The target was a pyrin domain-containing protein from Sander lucioperca: MEIPRKVVLGILDDLGADDFEEFKWHLQGVLNDFPAIPKSKLENENRVKTVNTMFQTYGKDTTKVTKIVLENMYQNELAQKLSETMNE

The starting binder was a nanobody, numbered here sequentially along its chain: EVQLVESGGGLVQAGGSLRLSCAASGSLNDDSLNRWYRQAPGKQRELVASILGRNTKTYVDSVKGRFTISRDNAENTLYLQMNSLKPEDTAVYYCWDAKAGYRRVDYWGQGTQVTVSS

All structures and binding effects described below came from computation rather than measurement.

## Position 52

With isoleucine in place of Leu52 in the binder's CDR2, the predicted interaction persisted essentially unaltered. Leucine had rested against target Trp25, and its isomer also reached Glu22. Elsewhere, gains and losses appeared to cancel: binder Thr58 and Ala100 met target Asp18 and Trp25, respectively, while binder Leu33 and Arg104 lost touch with target Glu22 and Gly29. The starting design was retained.

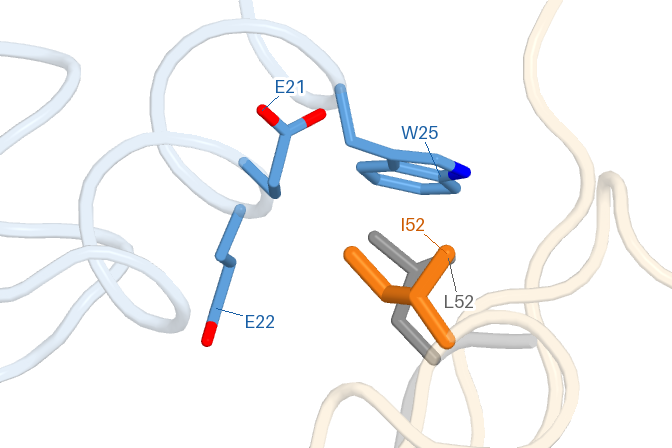
Isoleucine (orange) in place of binder Leu52 (gray), with target Glu21, Glu22 and Trp25 in blue. These views use one predicted model apiece and draw its polar contacts as dashes; some don't hold up in repeat predictions, and the text doesn't count them.

## Positions 29, 56 and 98

The mutant with aspartate in place of Asn29 (CDR1), isoleucine in place of Thr56 (CDR2) and leucine in place of Ala98 (CDR3) was predicted to engage the target more strongly than the starting design did. Ile56 kept threonine's contact with target Asp18 and added Glu21, while Leu98 lay against target Trp25, which alanine had only grazed. Position 29 made no lasting contact in either form. Added nonpolar packing plausibly helped, although this mutant could not apportion the credit. All three mutations were carried forward.

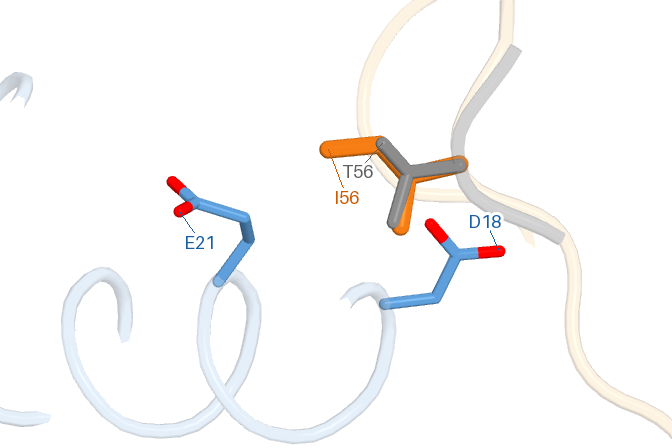
Isoleucine in place of binder Thr56, with target Asp18 and Glu21.

## Position 102

Arginine in place of Tyr102, in CDR3, gave a predicted improvement over the best design so far and was kept. The main-chain hydrogen bond with target Val30 survived, but tyrosine's packing against target Val30 and Ala36 disappeared, so the contacts did not explain the gain. One possibility was a longer-range attraction between the added positive charge and the acidic target.

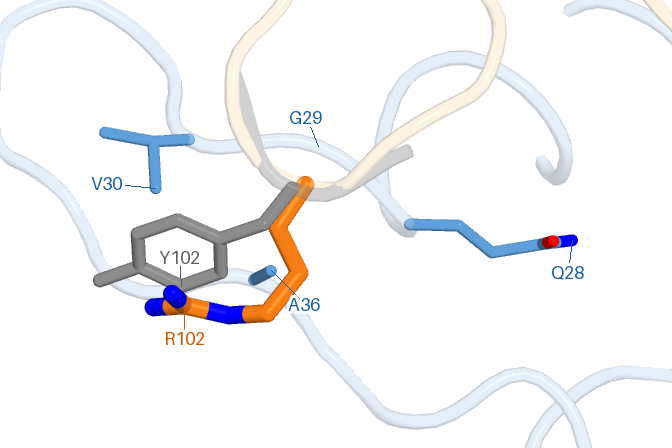
Arginine in place of binder Tyr102, with target Gln28, Gly29, Val30 and Ala36.

## Positions 99, 100 and 102

Once CDR3 carried serine in place of Lys99, glutamine in place of Ala100 and tyrosine in place of Arg102, the modelled interaction weakened. Tyrosine recovered its packing against target Val30 and Ala36, whereas binder positions 99 and 100 lost their marginal contact with target Trp25. The removal of two positive charges may have outweighed the restored packing. None of the mutations was kept.

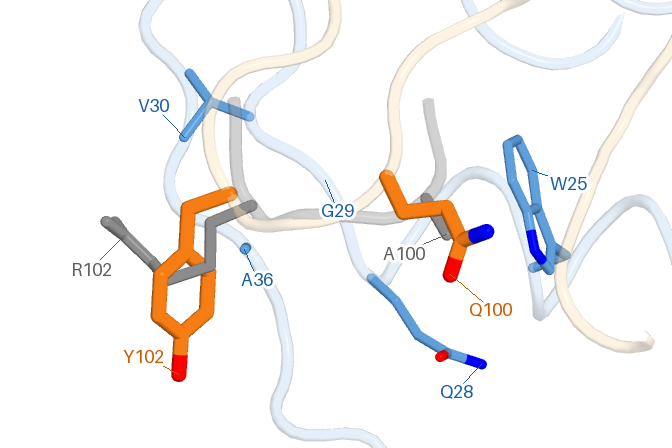
Tyrosine in place of binder Arg102 and glutamine in place of Ala100, with target Trp25, Val30 and Ala36.

## Position 56

The mutant with threonine back in place of Ile56 was predicted to engage the target far less strongly than the best design so far. Threonine still touched target Asp18 but no longer reached Glu21, and a regained contact between binder Leu33 and target Glu22 did not compensate. This reversal isolated the value of Ile56, which was retained. Its larger hydrocarbon side chain probably covered the methylene groups of the two acidic residues better.

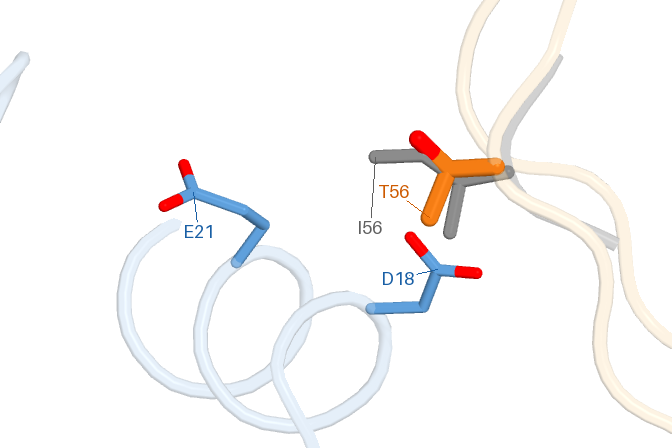
Threonine in place of binder Ile56, with target Asp18 and Glu21.

## Position 102 revisited

Histidine in place of Arg102 made for a much poorer predicted binder than the best design so far. Histidine preserved the main-chain hydrogen bond with target Val30 and also leaned on that residue, while binder Leu33 regained target Glu22, so lost contacts were not the explanation. Histidine, like tyrosine, is largely uncharged at neutral pH, which fitted a preference for positive charge without accounting for the size of the drop. Arginine stayed.

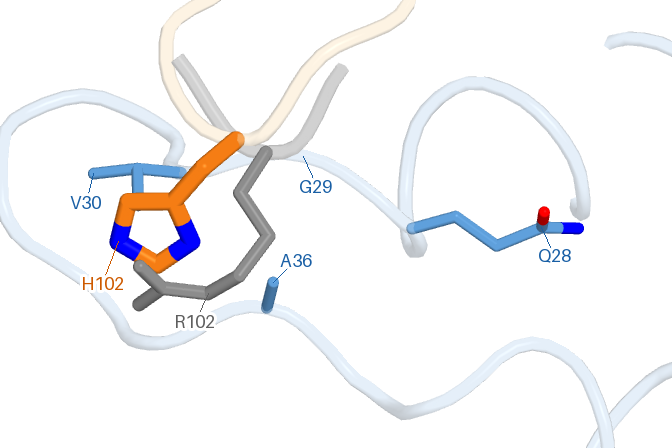
Histidine in place of binder Arg102, with target Gln28, Gly29, Val30 and Ala36.

## Positions 55 and 57

Once arginine was introduced in place of Asn55 and isoleucine in place of Lys57, both in CDR2, the computed interaction strengthened. Neither original residue had made a stable contact; afterwards, Arg55 just brushed target Asp18 and Ile57 still made none. Together the mutations moved a positive charge along the loop, perhaps placing it better relative to the target's acidic patch, though their separate effects were unresolved. This mutant became the best design so far.

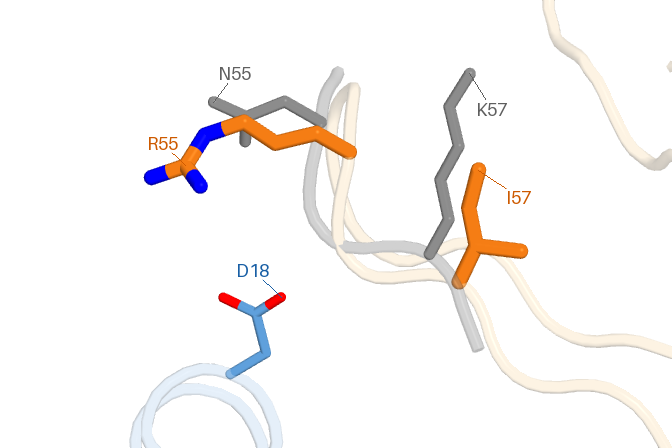
Arginine in place of binder Asn55 and isoleucine in place of Lys57, with target Asp18.

## Positions 55 and 104

The mutant with aspartate in place of Arg55 (CDR2) and glutamate in place of Arg104 (CDR3) was expected to engage the target far less strongly than the best design so far. No reliable bound arrangement emerged. Arg104 had hydrogen-bonded to the backbone of target Trp25 and lain against Trp25 and Gly29, while binder Arg55 had sat near target Asp18. Reversing both charges probably sacrificed those contacts and repelled the acidic surface. Both arginines were retained.

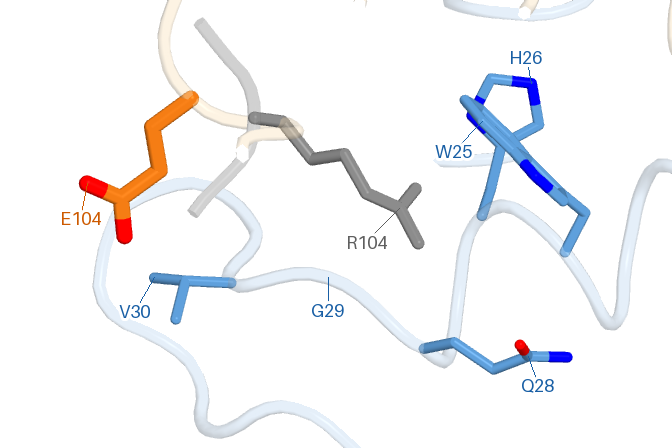
Glutamate in place of binder Arg104, superimposed on the earlier design's pose, with target Trp25, His26 and Gly29.

## Positions 52 and 56

Valine in place of Leu52 and glutamate in place of Ile56 yielded a far poorer predicted binder, which could not be placed on the target with confidence. In the best design so far, Leu52 touched target Glu22 and Trp25, and binder Ile56 by then rested only on target Asp18. Glutamate would have set one carboxylate beside another, and valine may have been too short to preserve leucine's packing. The pair was discarded.

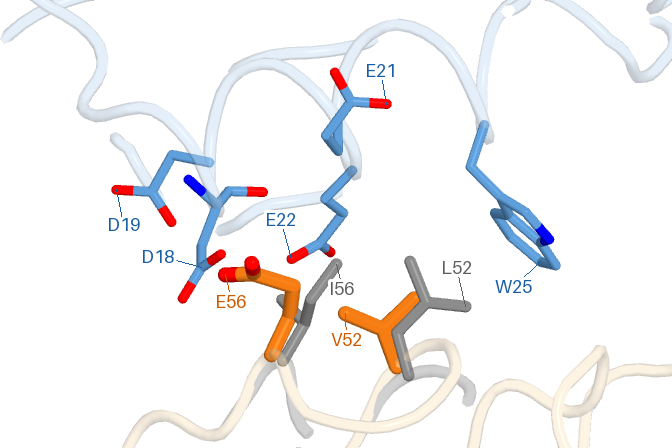
Glutamate in place of binder Ile56 and valine in place of Leu52, overlaid on the earlier design's pose, with target Asp18, Glu22 and Trp25.

## Position 58

With isoleucine in place of Thr58 in CDR2, the predicted interaction weakened sharply. Both side chains only skimmed target Asp19 and Glu22, leaving the result unexplained by contacts. A small hydroxyl-bearing residue may have suited the edge of these carboxylates better than a larger hydrocarbon did. The exchange favored at position 56 thus did not transfer to position 58, and threonine was kept.

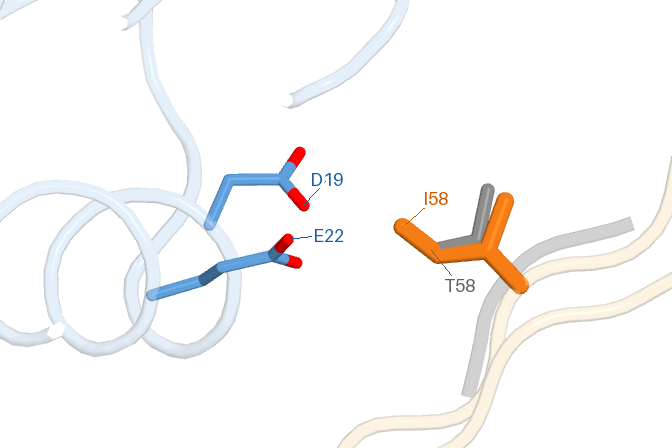
Isoleucine in place of binder Thr58, with target Asp19 and Glu22.

## Positions 32, 101 and 102

The mutant with glycine in place of Ser32 in CDR1, and leucine in place of Gly101 and threonine in place of Arg102 in CDR3, was computed to engage the target much less strongly than the best design so far. It gave no dependable complex and was set aside. Binder Ser32 had lightly touched target Trp25, and binder Gly101 had grazed target Gln28 and Gly29. Bulk at position 101 could have disturbed the neighboring residue's hydrogen bond and packing with target Val30, but lost charge or a looser CDR1 could also have been responsible.

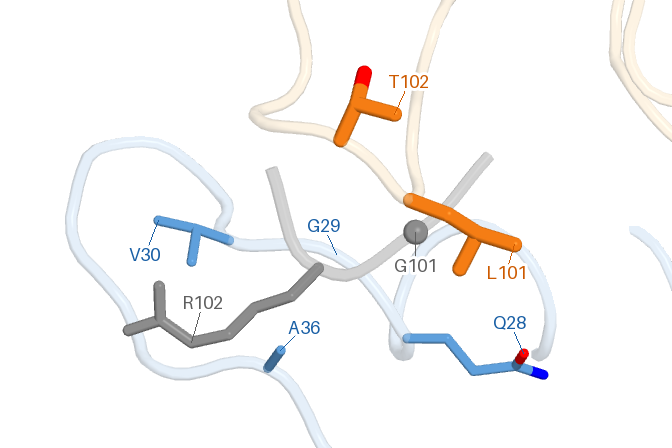
Threonine in place of binder Arg102 and leucine in place of Gly101, superimposed on the earlier design's pose, with target Gln28, Gly29 and Val30.

## Position 35

Isoleucine in place of Arg35, in CDR1, produced a far poorer predicted binder than the best design so far, with no well-defined binding mode. Arginine had formed a salt bridge with target Glu22, hydrogen-bonded to the backbone of Asn72 and rested against Tyr74. A shorter, nonpolar side chain could supply neither polar interaction. This single mutation therefore pointed to Arg35 as an anchor, and arginine was retained.

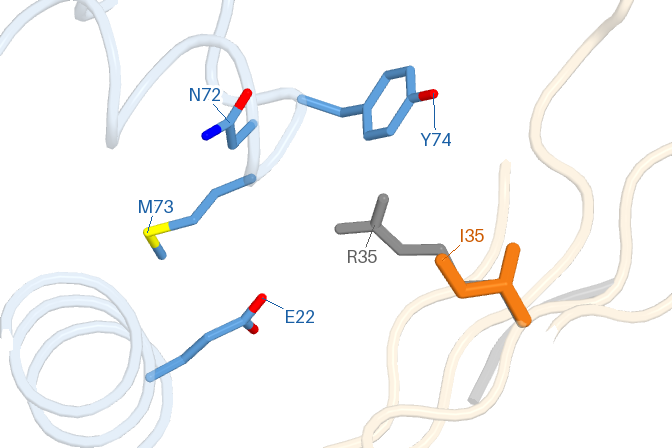
Isoleucine in place of binder Arg35, overlaid on the earlier design's pose, with target Glu22, Asn72, Met73 and Tyr74.

## Positions 33 and 102

Once proline was introduced in place of Leu33 (CDR1) and serine in place of Arg102 (CDR3), the modelled interaction weakened greatly and the binder's placement became uncertain. Leu33 had lain against target Trp25, and proline may have both reduced that packing and distorted the backbone. Serine could in principle still make the main-chain bond to target Val30, but lacked arginine's charge and reach. Neither mutation was carried forward.

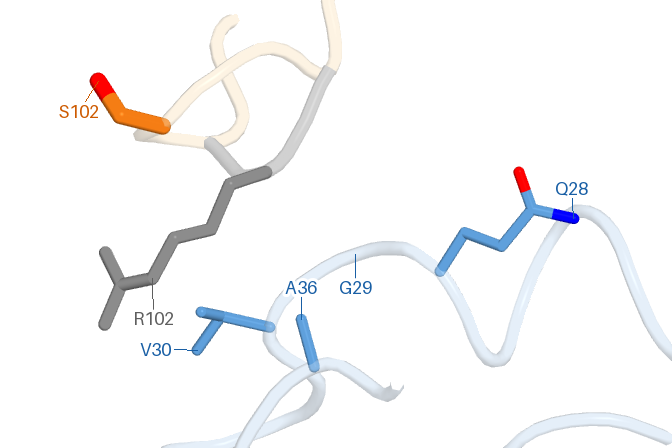
Serine in place of binder Arg102, superimposed on the earlier design's pose, with target Gly29, Val30 and Ala36.

## Positions 32, 33 and 56

The mutant with aspartate in place of Ser32, alanine in place of Leu33 and arginine in place of Ile56 was predicted to engage the target far less strongly than the best design so far. No trustworthy complex was obtained. Arginine might have complemented target Asp18, but it replaced a useful nonpolar contact there, while the CDR1 mutations removed bulk and added negative charge near target Trp25. Any of these could have contributed, and all were dropped.

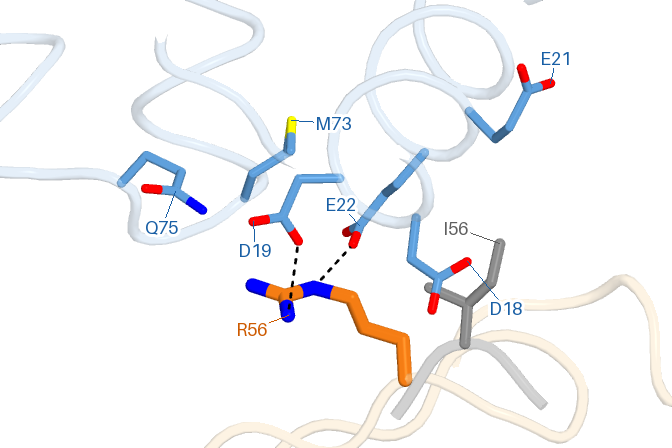
Arginine in place of binder Ile56, with target Asp18, Asp19, Glu21, Glu22, Met73 and Gln75.

## Position 56 revisited

Valine in place of Ile56 gave a poorer predicted binder than the best design so far and was not kept. Both residues touched target Asp18, so the contacts did not distinguish them. Valine is one carbon smaller and probably buried less surface. Its penalty was milder than that seen earlier for the similarly sized but polar threonine, suggesting that both size and hydrophobicity mattered.

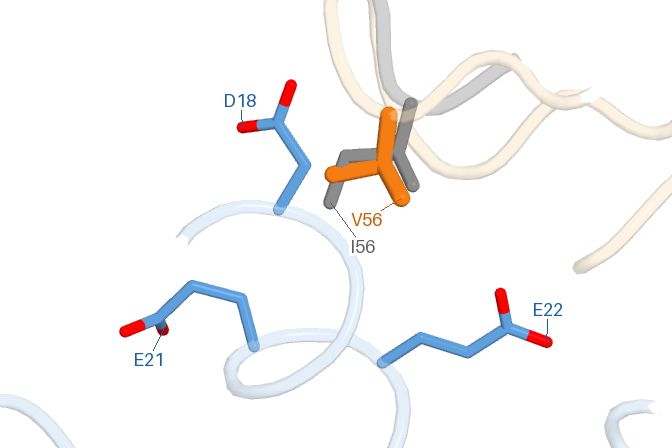
Valine in place of binder Ile56, with target Asp18, Glu21 and Glu22.

## Positions 31 and 35

Once CDR1 carried methionine in place of Asp31 and proline in place of Arg35, the computed interaction weakened severely, leaving no reliable bound structure. Asp31 had made a backbone hydrogen bond to target Trp25, and binder Arg35 had linked target Glu22, Asn72 and Tyr74. Given the result with isoleucine at position 35, losing arginine may have been enough, so methionine's own effect remained unknown. The mutant was rejected.

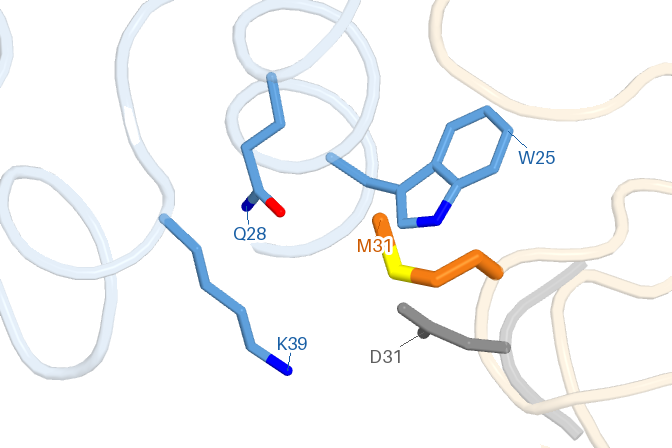
Methionine in place of binder Asp31, overlaid on the earlier design's pose, with target Trp25, Gln28 and Lys39.

## The resulting design

The best design overall had the following sequence: EVQLVESGGGLVQAGGSLRLSCAASGSLDDDSLNRWYRQAPGKQRELVASILGRRIITYVDSVKGRFTISRDNAENTLYLQMNSLKPEDTAVYYCWDLKAGRRRVDYWGQGTQVTVSS

It differed from the start in carrying Asp29, Arg55, Ile56, Ile57, Leu98 and Arg102, and was predicted to bind far better, through a confidently modelled interface.

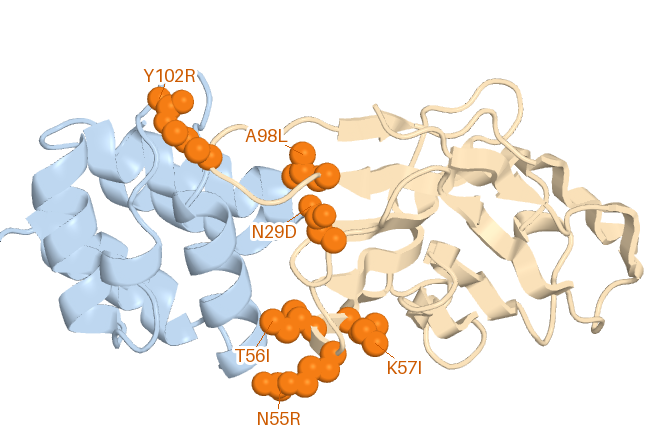
The final complex, with the target in pale blue, the binder in pale orange and the side chains that differ from the start as orange spheres.

The predictions favored a binder organized around two aromatic residues of the target and an adjoining acidic patch. Target Trp25 was surrounded by binder Leu33, Leu52, Leu98 and Arg104, with hydrogen bonds from Asp31 and Arg104. Target Tyr74 met binder Arg35 and the framework residues Tyr37 and Leu47, the latter two never varied. Single mutations gave the clearest support for arginine at binder position 35, paired with target Glu22; isoleucine at 56, against target Asp18; small, polar threonine at 58; and arginine at 102, whose main chain bonded to target Val30. Support for the leucines around Trp25 and for Arg55 and Arg104 came only from combined mutations, and position 52 also accepted isoleucine.

The predictions disfavored replacing the interface arginines, making position 56 smaller or polar, and putting isoleucine at position 58. Combinations that set acidic residues near target Asp18 or proline in CDR1 also fared poorly. Extra contacts alone were an unreliable guide, since predicted binding appeared to depend on well-placed nonpolar packing together with positive charge to complement an acidic target.